Q: A tryptophan on the target, an O-methyltransferase from Actinomycetota, lies against two helices of an 88-residue minibinder.

The target's sequence is: MNGIIRPEVERYAEEHTTPPPPHLRDLAEQTRESLSSPWMMTGAVEGRFLELLVFASTARSVLEIGTFSGYSSLSMAAGLPAGGHIVSCEIDPEVAEVARGHIAASPYADRIEIRVGPALDTVADLPGPFDLVFIDADKVAYRDYLEAVLPKLSERGLIAIDNTLWSGRVVDEAEPDERTRALVELNDALRVDPRLVCVQLTVRDGITLVRRAPGGV

The starting binder's sequence is: QDYSGVDIDNVTLDELIDMFEAYLAERGKTLDDYTTEASLTKAIDAFLRKMMRDYLRVHEPTDDVYYYFYFASNDLQYTLQKAAGLLR

What kind of evidence is there for comparing variants of this binder?

A: Every complex is a computed model, and every binding outcome is predicted from it, not measured.

Q: The first round changes binder serine 73 to alanine. Does that enhance predicted affinity over the start?

A: No, it diminishes it. Ser73, on the binder's third helix, rests against that tryptophan, target Trp39. The alanine variant has no reliable placement on the target, but since only a hydroxyl is removed, that group probably helps.

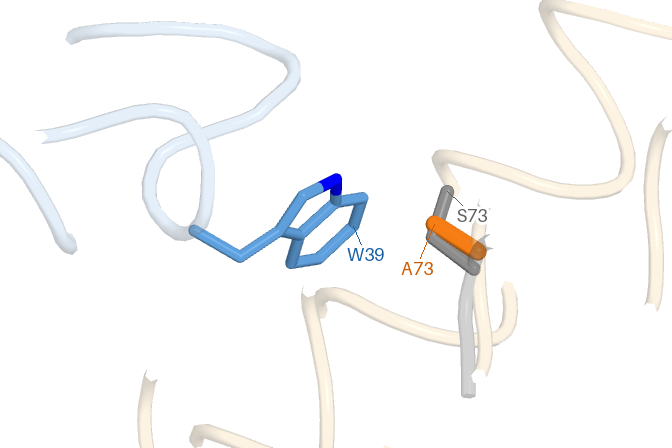
Serine 73 to alanine beside target Trp39, with the old side chain gray, the new one orange and the target blue. Only one of the repeated predictions is pictured each time, with dashes for its possible hydrogen bonds; the text goes by what most predictions agree on, which may be fewer bonds.

Q: Does aspartate 63 to leucine compromise binding?

A: Yes, severely, in the prediction. Binder Asp63 hydrogen-bonds to the backbone of target Ala44 and Val45, and through its own backbone to target Glu14. The variant's position is uncertain, but leucine's side chain cannot form hydrogen bonds, which may outweigh removing a negative charge near Glu14.

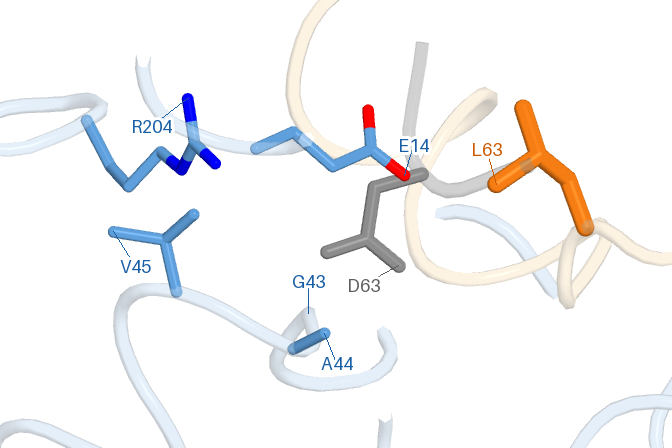
Aspartate 63 to leucine, overlaid on the earlier pose, with target Glu14, Ala44 and Val45.

Q: If built, would a variant with arginine 49 to phenylalanine, tyrosine 67 to isoleucine and phenylalanine 69 to aspartate beat the start?

A: Probably not; it is expected to fall far short. Binder Arg49 hydrogen-bonds to the backbone of target Arg32, Glu33 and Leu35, while binder Tyr67 and Phe69 lie against target Arg204 and Trp39, respectively. Removing those donors or putting a charge against the tryptophan could hurt, though no trustworthy complex emerges to show how.

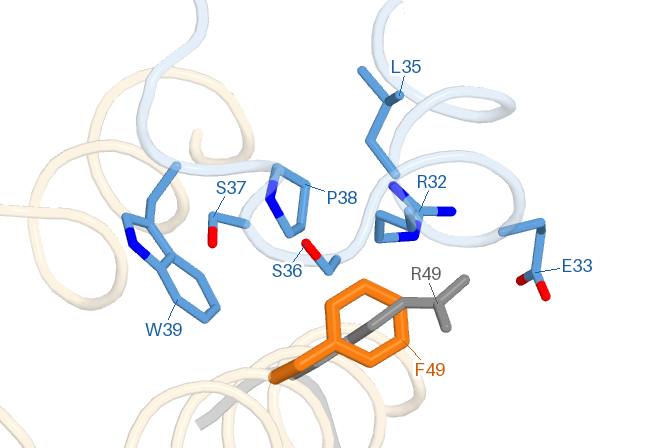
Arginine 49 to phenylalanine, overlaid on the earlier pose, with target Arg32, Glu33, Leu35 and Trp39.

Q: Do aspartate 9 to tyrosine and phenylalanine 69 to tryptophan enhance affinity?

A: No, predicted affinity drops. Asp9, in a binder loop, forms a salt bridge with target Arg11 that tyrosine cannot keep, and a larger ring at binder position 69 might crowd target Trp39. Both explanations are tentative, as the variant's fit is unresolved.

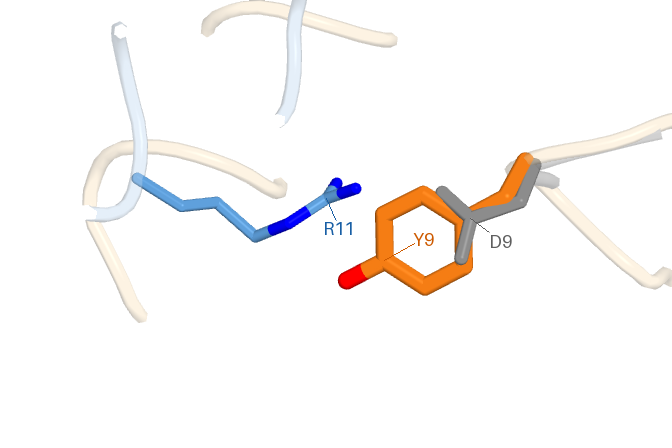
Aspartate 9 to tyrosine, overlaid on the earlier pose, with target Arg11.

Q: Does combining aspartate 9 to tyrosine, leucine 48 to alanine and tyrosine 78 to histidine compromise binding?

A: Yes, the computed loss is large. Besides giving up the same salt bridge, the binder shortens Leu48, which touches target Trp39, and Tyr78, which lies against target Arg169 and Asp177. Less buried surface is a plausible cost, but the new contacts cannot be assigned reliably.

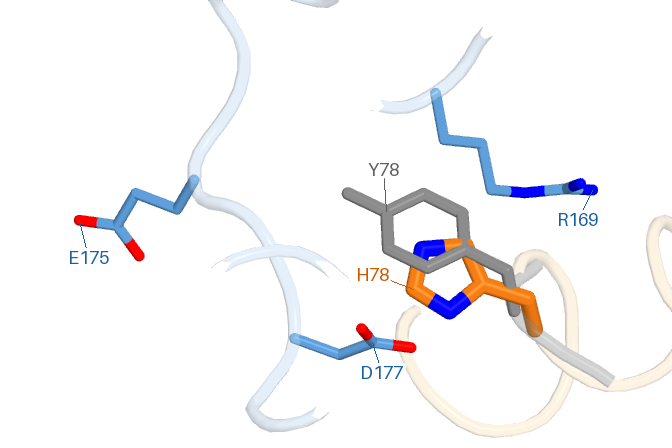
Tyrosine 78 to histidine, with target Arg169, Glu175 and Asp177.

Q: Would arginine 49 to lysine, arginine 53 to leucine and tyrosine 66 to asparagine together outdo the start?

A: Most likely, yes: predicted binding improves, making this the best design so far. Binder Lys49 keeps the hydrogen bonds to the backbone of target Glu33 and Leu35, loses the one to Arg32 and also touches Pro38. Binder Leu53 trades a salt bridge with target Glu33 for packing against Arg32. Binder Asn66 gives up tyrosine's contacts with target Ala28, Arg32 and Met41, bonding to the Trp39 backbone instead. All three substitutions carry forward, though their separate effects are unknown.

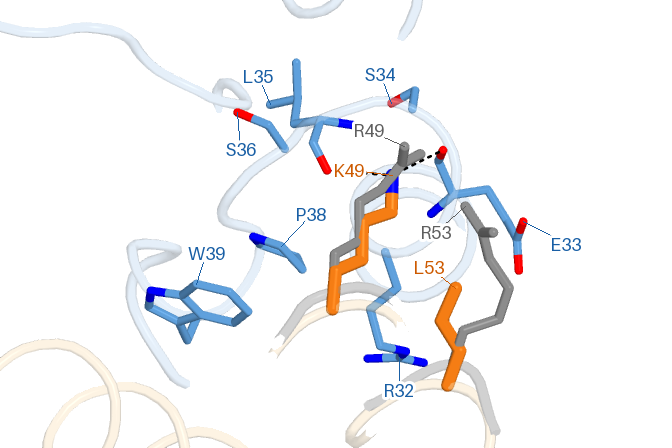
Arginine 49 to lysine and arginine 53 to leucine, with target Arg32, Glu33, Leu35 and Pro38.

Q: On that new background, do leucine 48 to tryptophan and serine 73 to aspartate enhance affinity?

A: No, modelled affinity is greatly diminished, and the binder finds no convincing position. Both original residues touch target Trp39, and binder Ser73 also hydrogen-bonds to it in the best design so far. The space around that ring may not accept the extra bulk, the charge, or both.

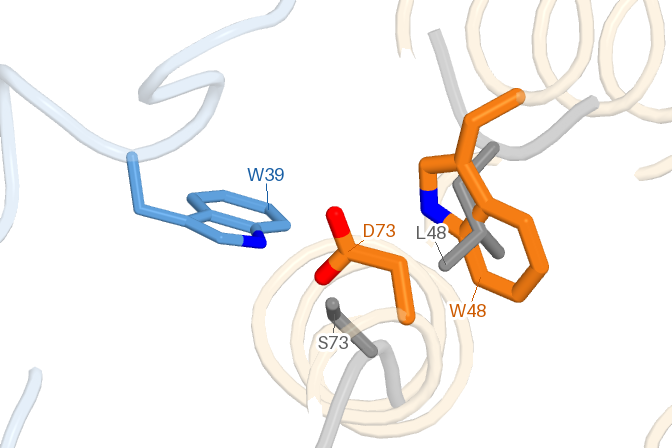
Serine 73 to aspartate and leucine 48 to tryptophan around target Trp39.

Q: Is binding compromised by aspartate 63 to tyrosine with serine 73 to threonine?

A: Yes, it is predicted to be much weaker. The binder loses the carboxylate that suits the backbone of target Ala44 and Val45, and adds a methyl group beside Trp39. The resulting geometry is uncertain. The loss echoes leucine at binder position 63, although threonine may contribute.

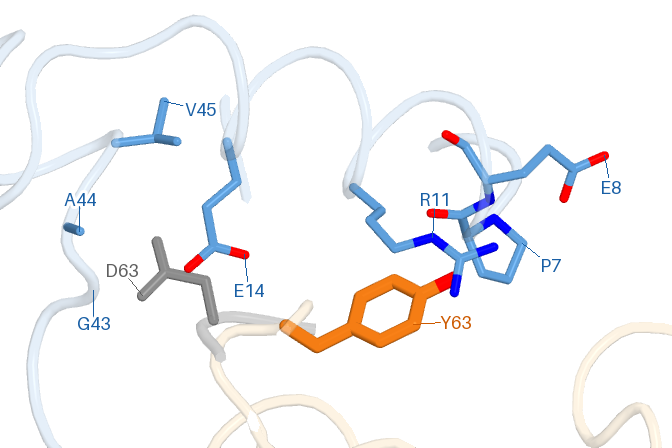
Aspartate 63 to tyrosine, with target Glu14, Gly43, Ala44 and Val45.

Q: Would a binder built with aspartate 64 to arginine and tyrosine 67 to isoleucine beat the best design so far?

A: Probably not; it is predicted to fall short. Binder position 64 switches its salt bridge from target Arg11 to Glu10. Binder Ile67 only grazes target Ser167 and Arg204, whereas tyrosine lies against Gly3 and Arg204 and bonds to the latter's backbone. Binder Asp63 also loses its bond to target Val45. New packing on target Trp166 apparently fails to compensate.

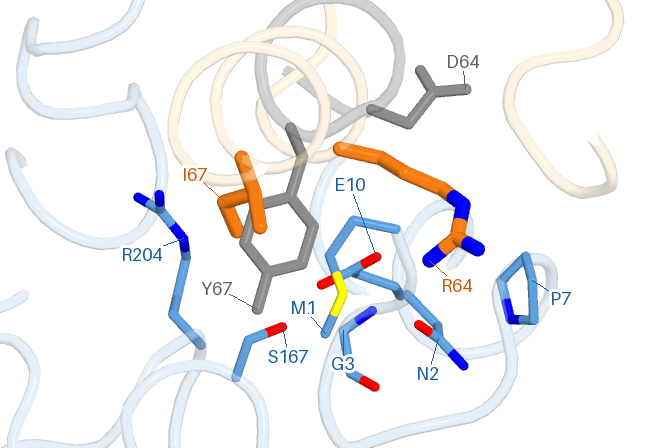
Aspartate 64 to arginine and tyrosine 67 to isoleucine, with target Pro7, Glu10 and Arg204.

Q: Is affinity enhanced by tyrosine 68 to phenylalanine and tyrosine 70 to histidine?

A: No, it is comparable in the prediction, and neither substitution is kept. Either ring at binder position 68 touches target Met1. Binder His70 stays against target Trp39 but lacks tyrosine's hydrogen bonds to Asn163 and Asp205. The contacts do not explain why that costs so little.

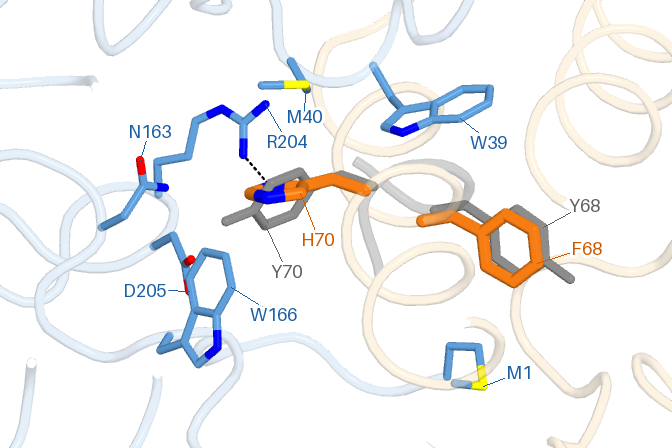
Tyrosine 70 to histidine and tyrosine 68 to phenylalanine, with target Met1, Trp39, Asn163 and Asp205.

Q: Does tyrosine 67 to asparagine compromise binding?

A: No, it is a predicted improvement and carries forward. Binder Asn67 leaves target Gly3 and hydrogen-bonds to Arg204, where tyrosine bonds to that residue's backbone. Elsewhere, binder Asp64, Tyr70 and Ala72 gain contacts with target Glu14, Arg204 and Met1, respectively. A smaller polar side chain may let the third helix settle more closely.

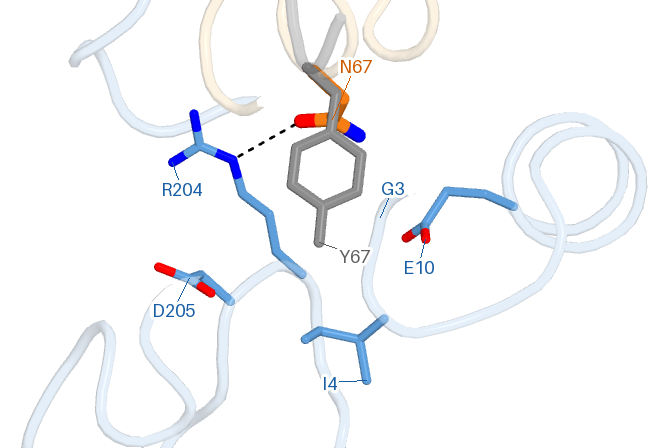
Tyrosine 67 to asparagine, with target Gly3, Glu10 and Arg204.

Q: Would changing aspartate 64 to valine and asparagine 66 to tyrosine beat that design?

A: Most likely, yes, by a wide predicted margin, and both are kept. Binder Val64 gives up the salt bridge with target Arg11 to rest against Glu10 and Arg11. The restored binder Tyr66 replaces asparagine's bonds to the target backbone with a hydrogen bond to Arg32 and packing across Arg32, Pro38, Trp39 and Met41. Binder Asn67 also gains a bond to target Glu10. Broader packing and less negative charge near the target's glutamates could both help.

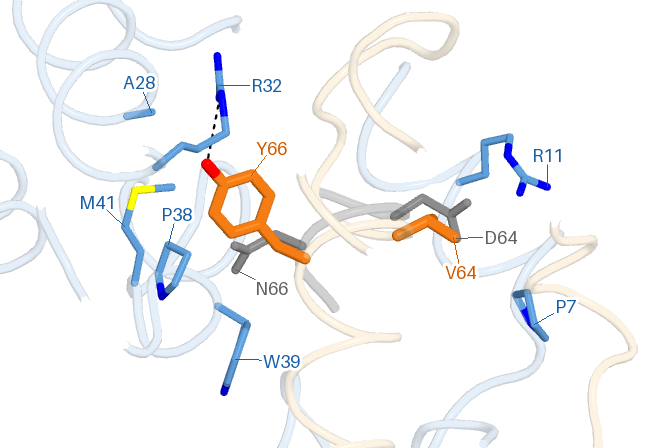
Asparagine 66 to tyrosine and aspartate 64 to valine, with target Arg11, Arg32, Trp39 and Met41.

Q: Does leucine 48 to asparagine enhance affinity over the best design so far?

A: No, computed affinity is diminished. Both side chains reach target Trp39 from the binder's second helix, so the difference is probably chemical: a polar amide is a poorer partner for the ring than leucine's hydrocarbon.

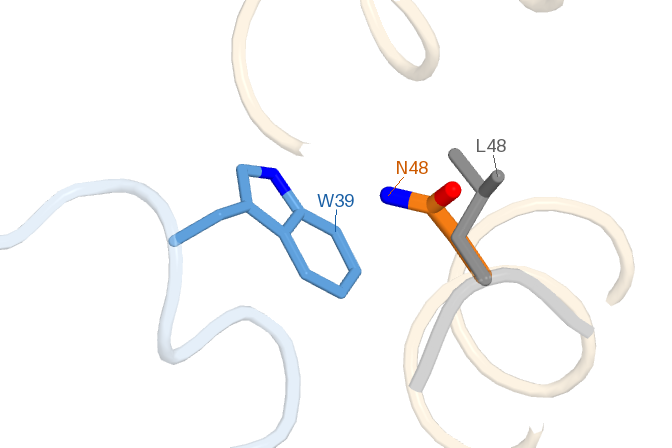
Leucine 48 to asparagine beside target Trp39.

Q: Do lysine 49 to tyrosine and proline 61 to glutamine compromise binding?

A: Yes, predicted binding falls sharply. Binder Tyr49 bonds to the backbone of target Arg32 but loses lysine's bonds to Glu33 and Leu35. In the binder's loop, Gln61 hydrogen-bonds to target Arg32 where proline simply packs, while binder Tyr66 loses its hold on that arginine. Either disturbance could be responsible.

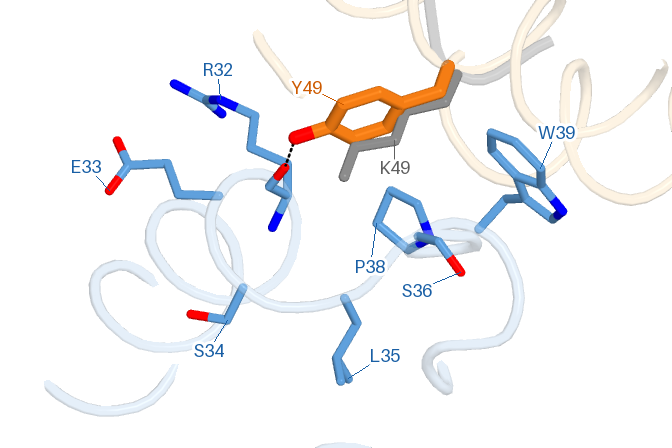
Lysine 49 to tyrosine, with target Arg32, Glu33, Leu35 and Trp39.

Q: If built, would a variant with asparagine 67 to glutamate and phenylalanine 71 to serine come out ahead?

A: Probably not; weaker binding is expected. Binder Glu67 loses the hydrogen bonds to target Glu10 and Arg204 and brings a like charge near Glu10. Binder Ser71 touches only target Met1, whereas phenylalanine covers Asn2, Gly3, Ser167 and Asp205. Repulsion and lost packing may both count.

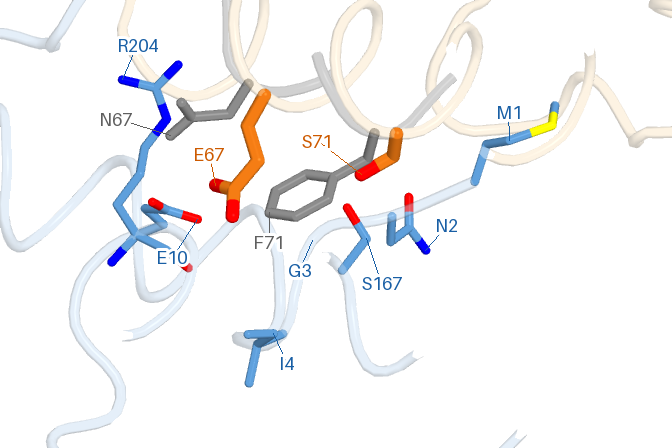
Phenylalanine 71 to serine and asparagine 67 to glutamate, with target Met1, Gly3, Glu10 and Arg204.

Q: Is binding compromised by leucine 53 to asparagine, aspartate 63 to methionine and alanine 72 to tyrosine?

A: Yes, heavily, according to the prediction. Binder Asn53 swaps packing against target Arg32 for a hydrogen bond, and binder position 72 still touches target Met1. Binder Met63 lies against target Met41, Gly43, Ala44 and Tyr71 but makes none of aspartate's hydrogen bonds. That loss fits the other results at this position, although it is not isolated here.

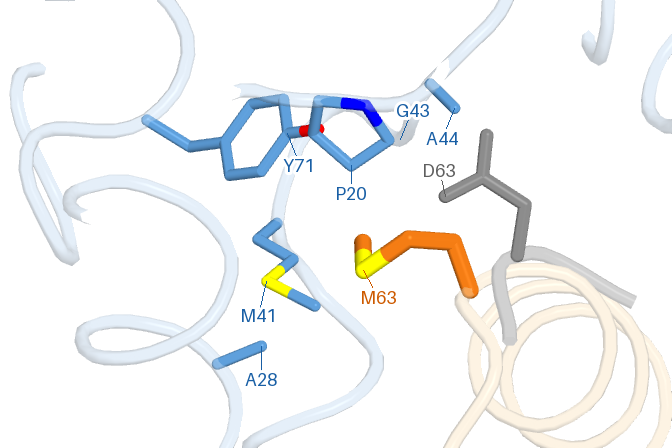
Aspartate 63 to methionine, with the old binder overlaid on the new pose, near target Met41, Gly43, Ala44 and Tyr71.

Q: Which design is best overall?

A: The one that differs from the start by arginine 49 to lysine, arginine 53 to leucine, aspartate 64 to valine and tyrosine 67 to asparagine. It is predicted to bind far better than the start, with a confidently modelled interface.

Its sequence is: QDYSGVDIDNVTLDELIDMFEAYLAERGKTLDDYTTEASLTKAIDAFLKKMMLDYLRVHEPTDVVYNYFYFASNDLQYTLQKAAGLLR

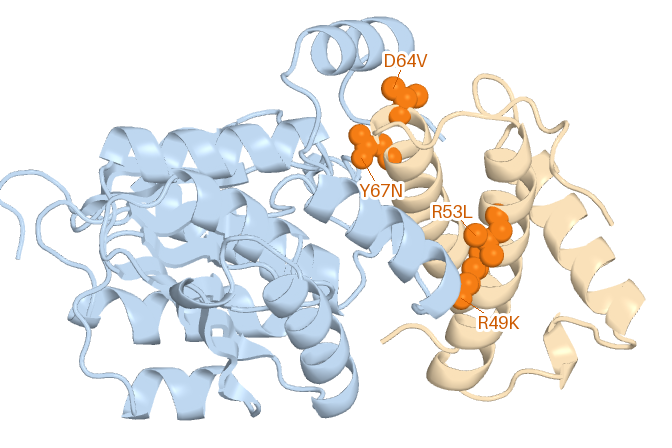
The whole final complex, with the target pale blue, the binder pale orange and side chains that differ from the start as orange spheres.

Q: What does this target want from a binder?

A: The predictions favor enclosing target Trp39 with the binder's hydrophobic Leu48 and Phe69, aromatic Tyr66 and small, polar Ser73. They also favor side chains that hydrogen-bond to the target backbone: binder Asp63 for Ala44 and Val45, and binder Lys49 for Glu33 and Leu35. Binder position 67 does best with a small neutral amide between target Glu10 and Arg204. Nonpolar Leu53, Val64 and Phe71 complete the favored binder surface, though their support, like that for Lys49, Tyr66 and Phe69, comes only from combined substitutions.

The predictions argue most strongly against replacing binder Asp63 with a hydrophobic or aromatic residue, and also against a polar amide at 48 or losing the hydroxyl at 73. Less directly, they disfavor aromatic rings at binder position 49, extra bulk or negative charge against target Trp39, and an acidic side chain beside target Glu10.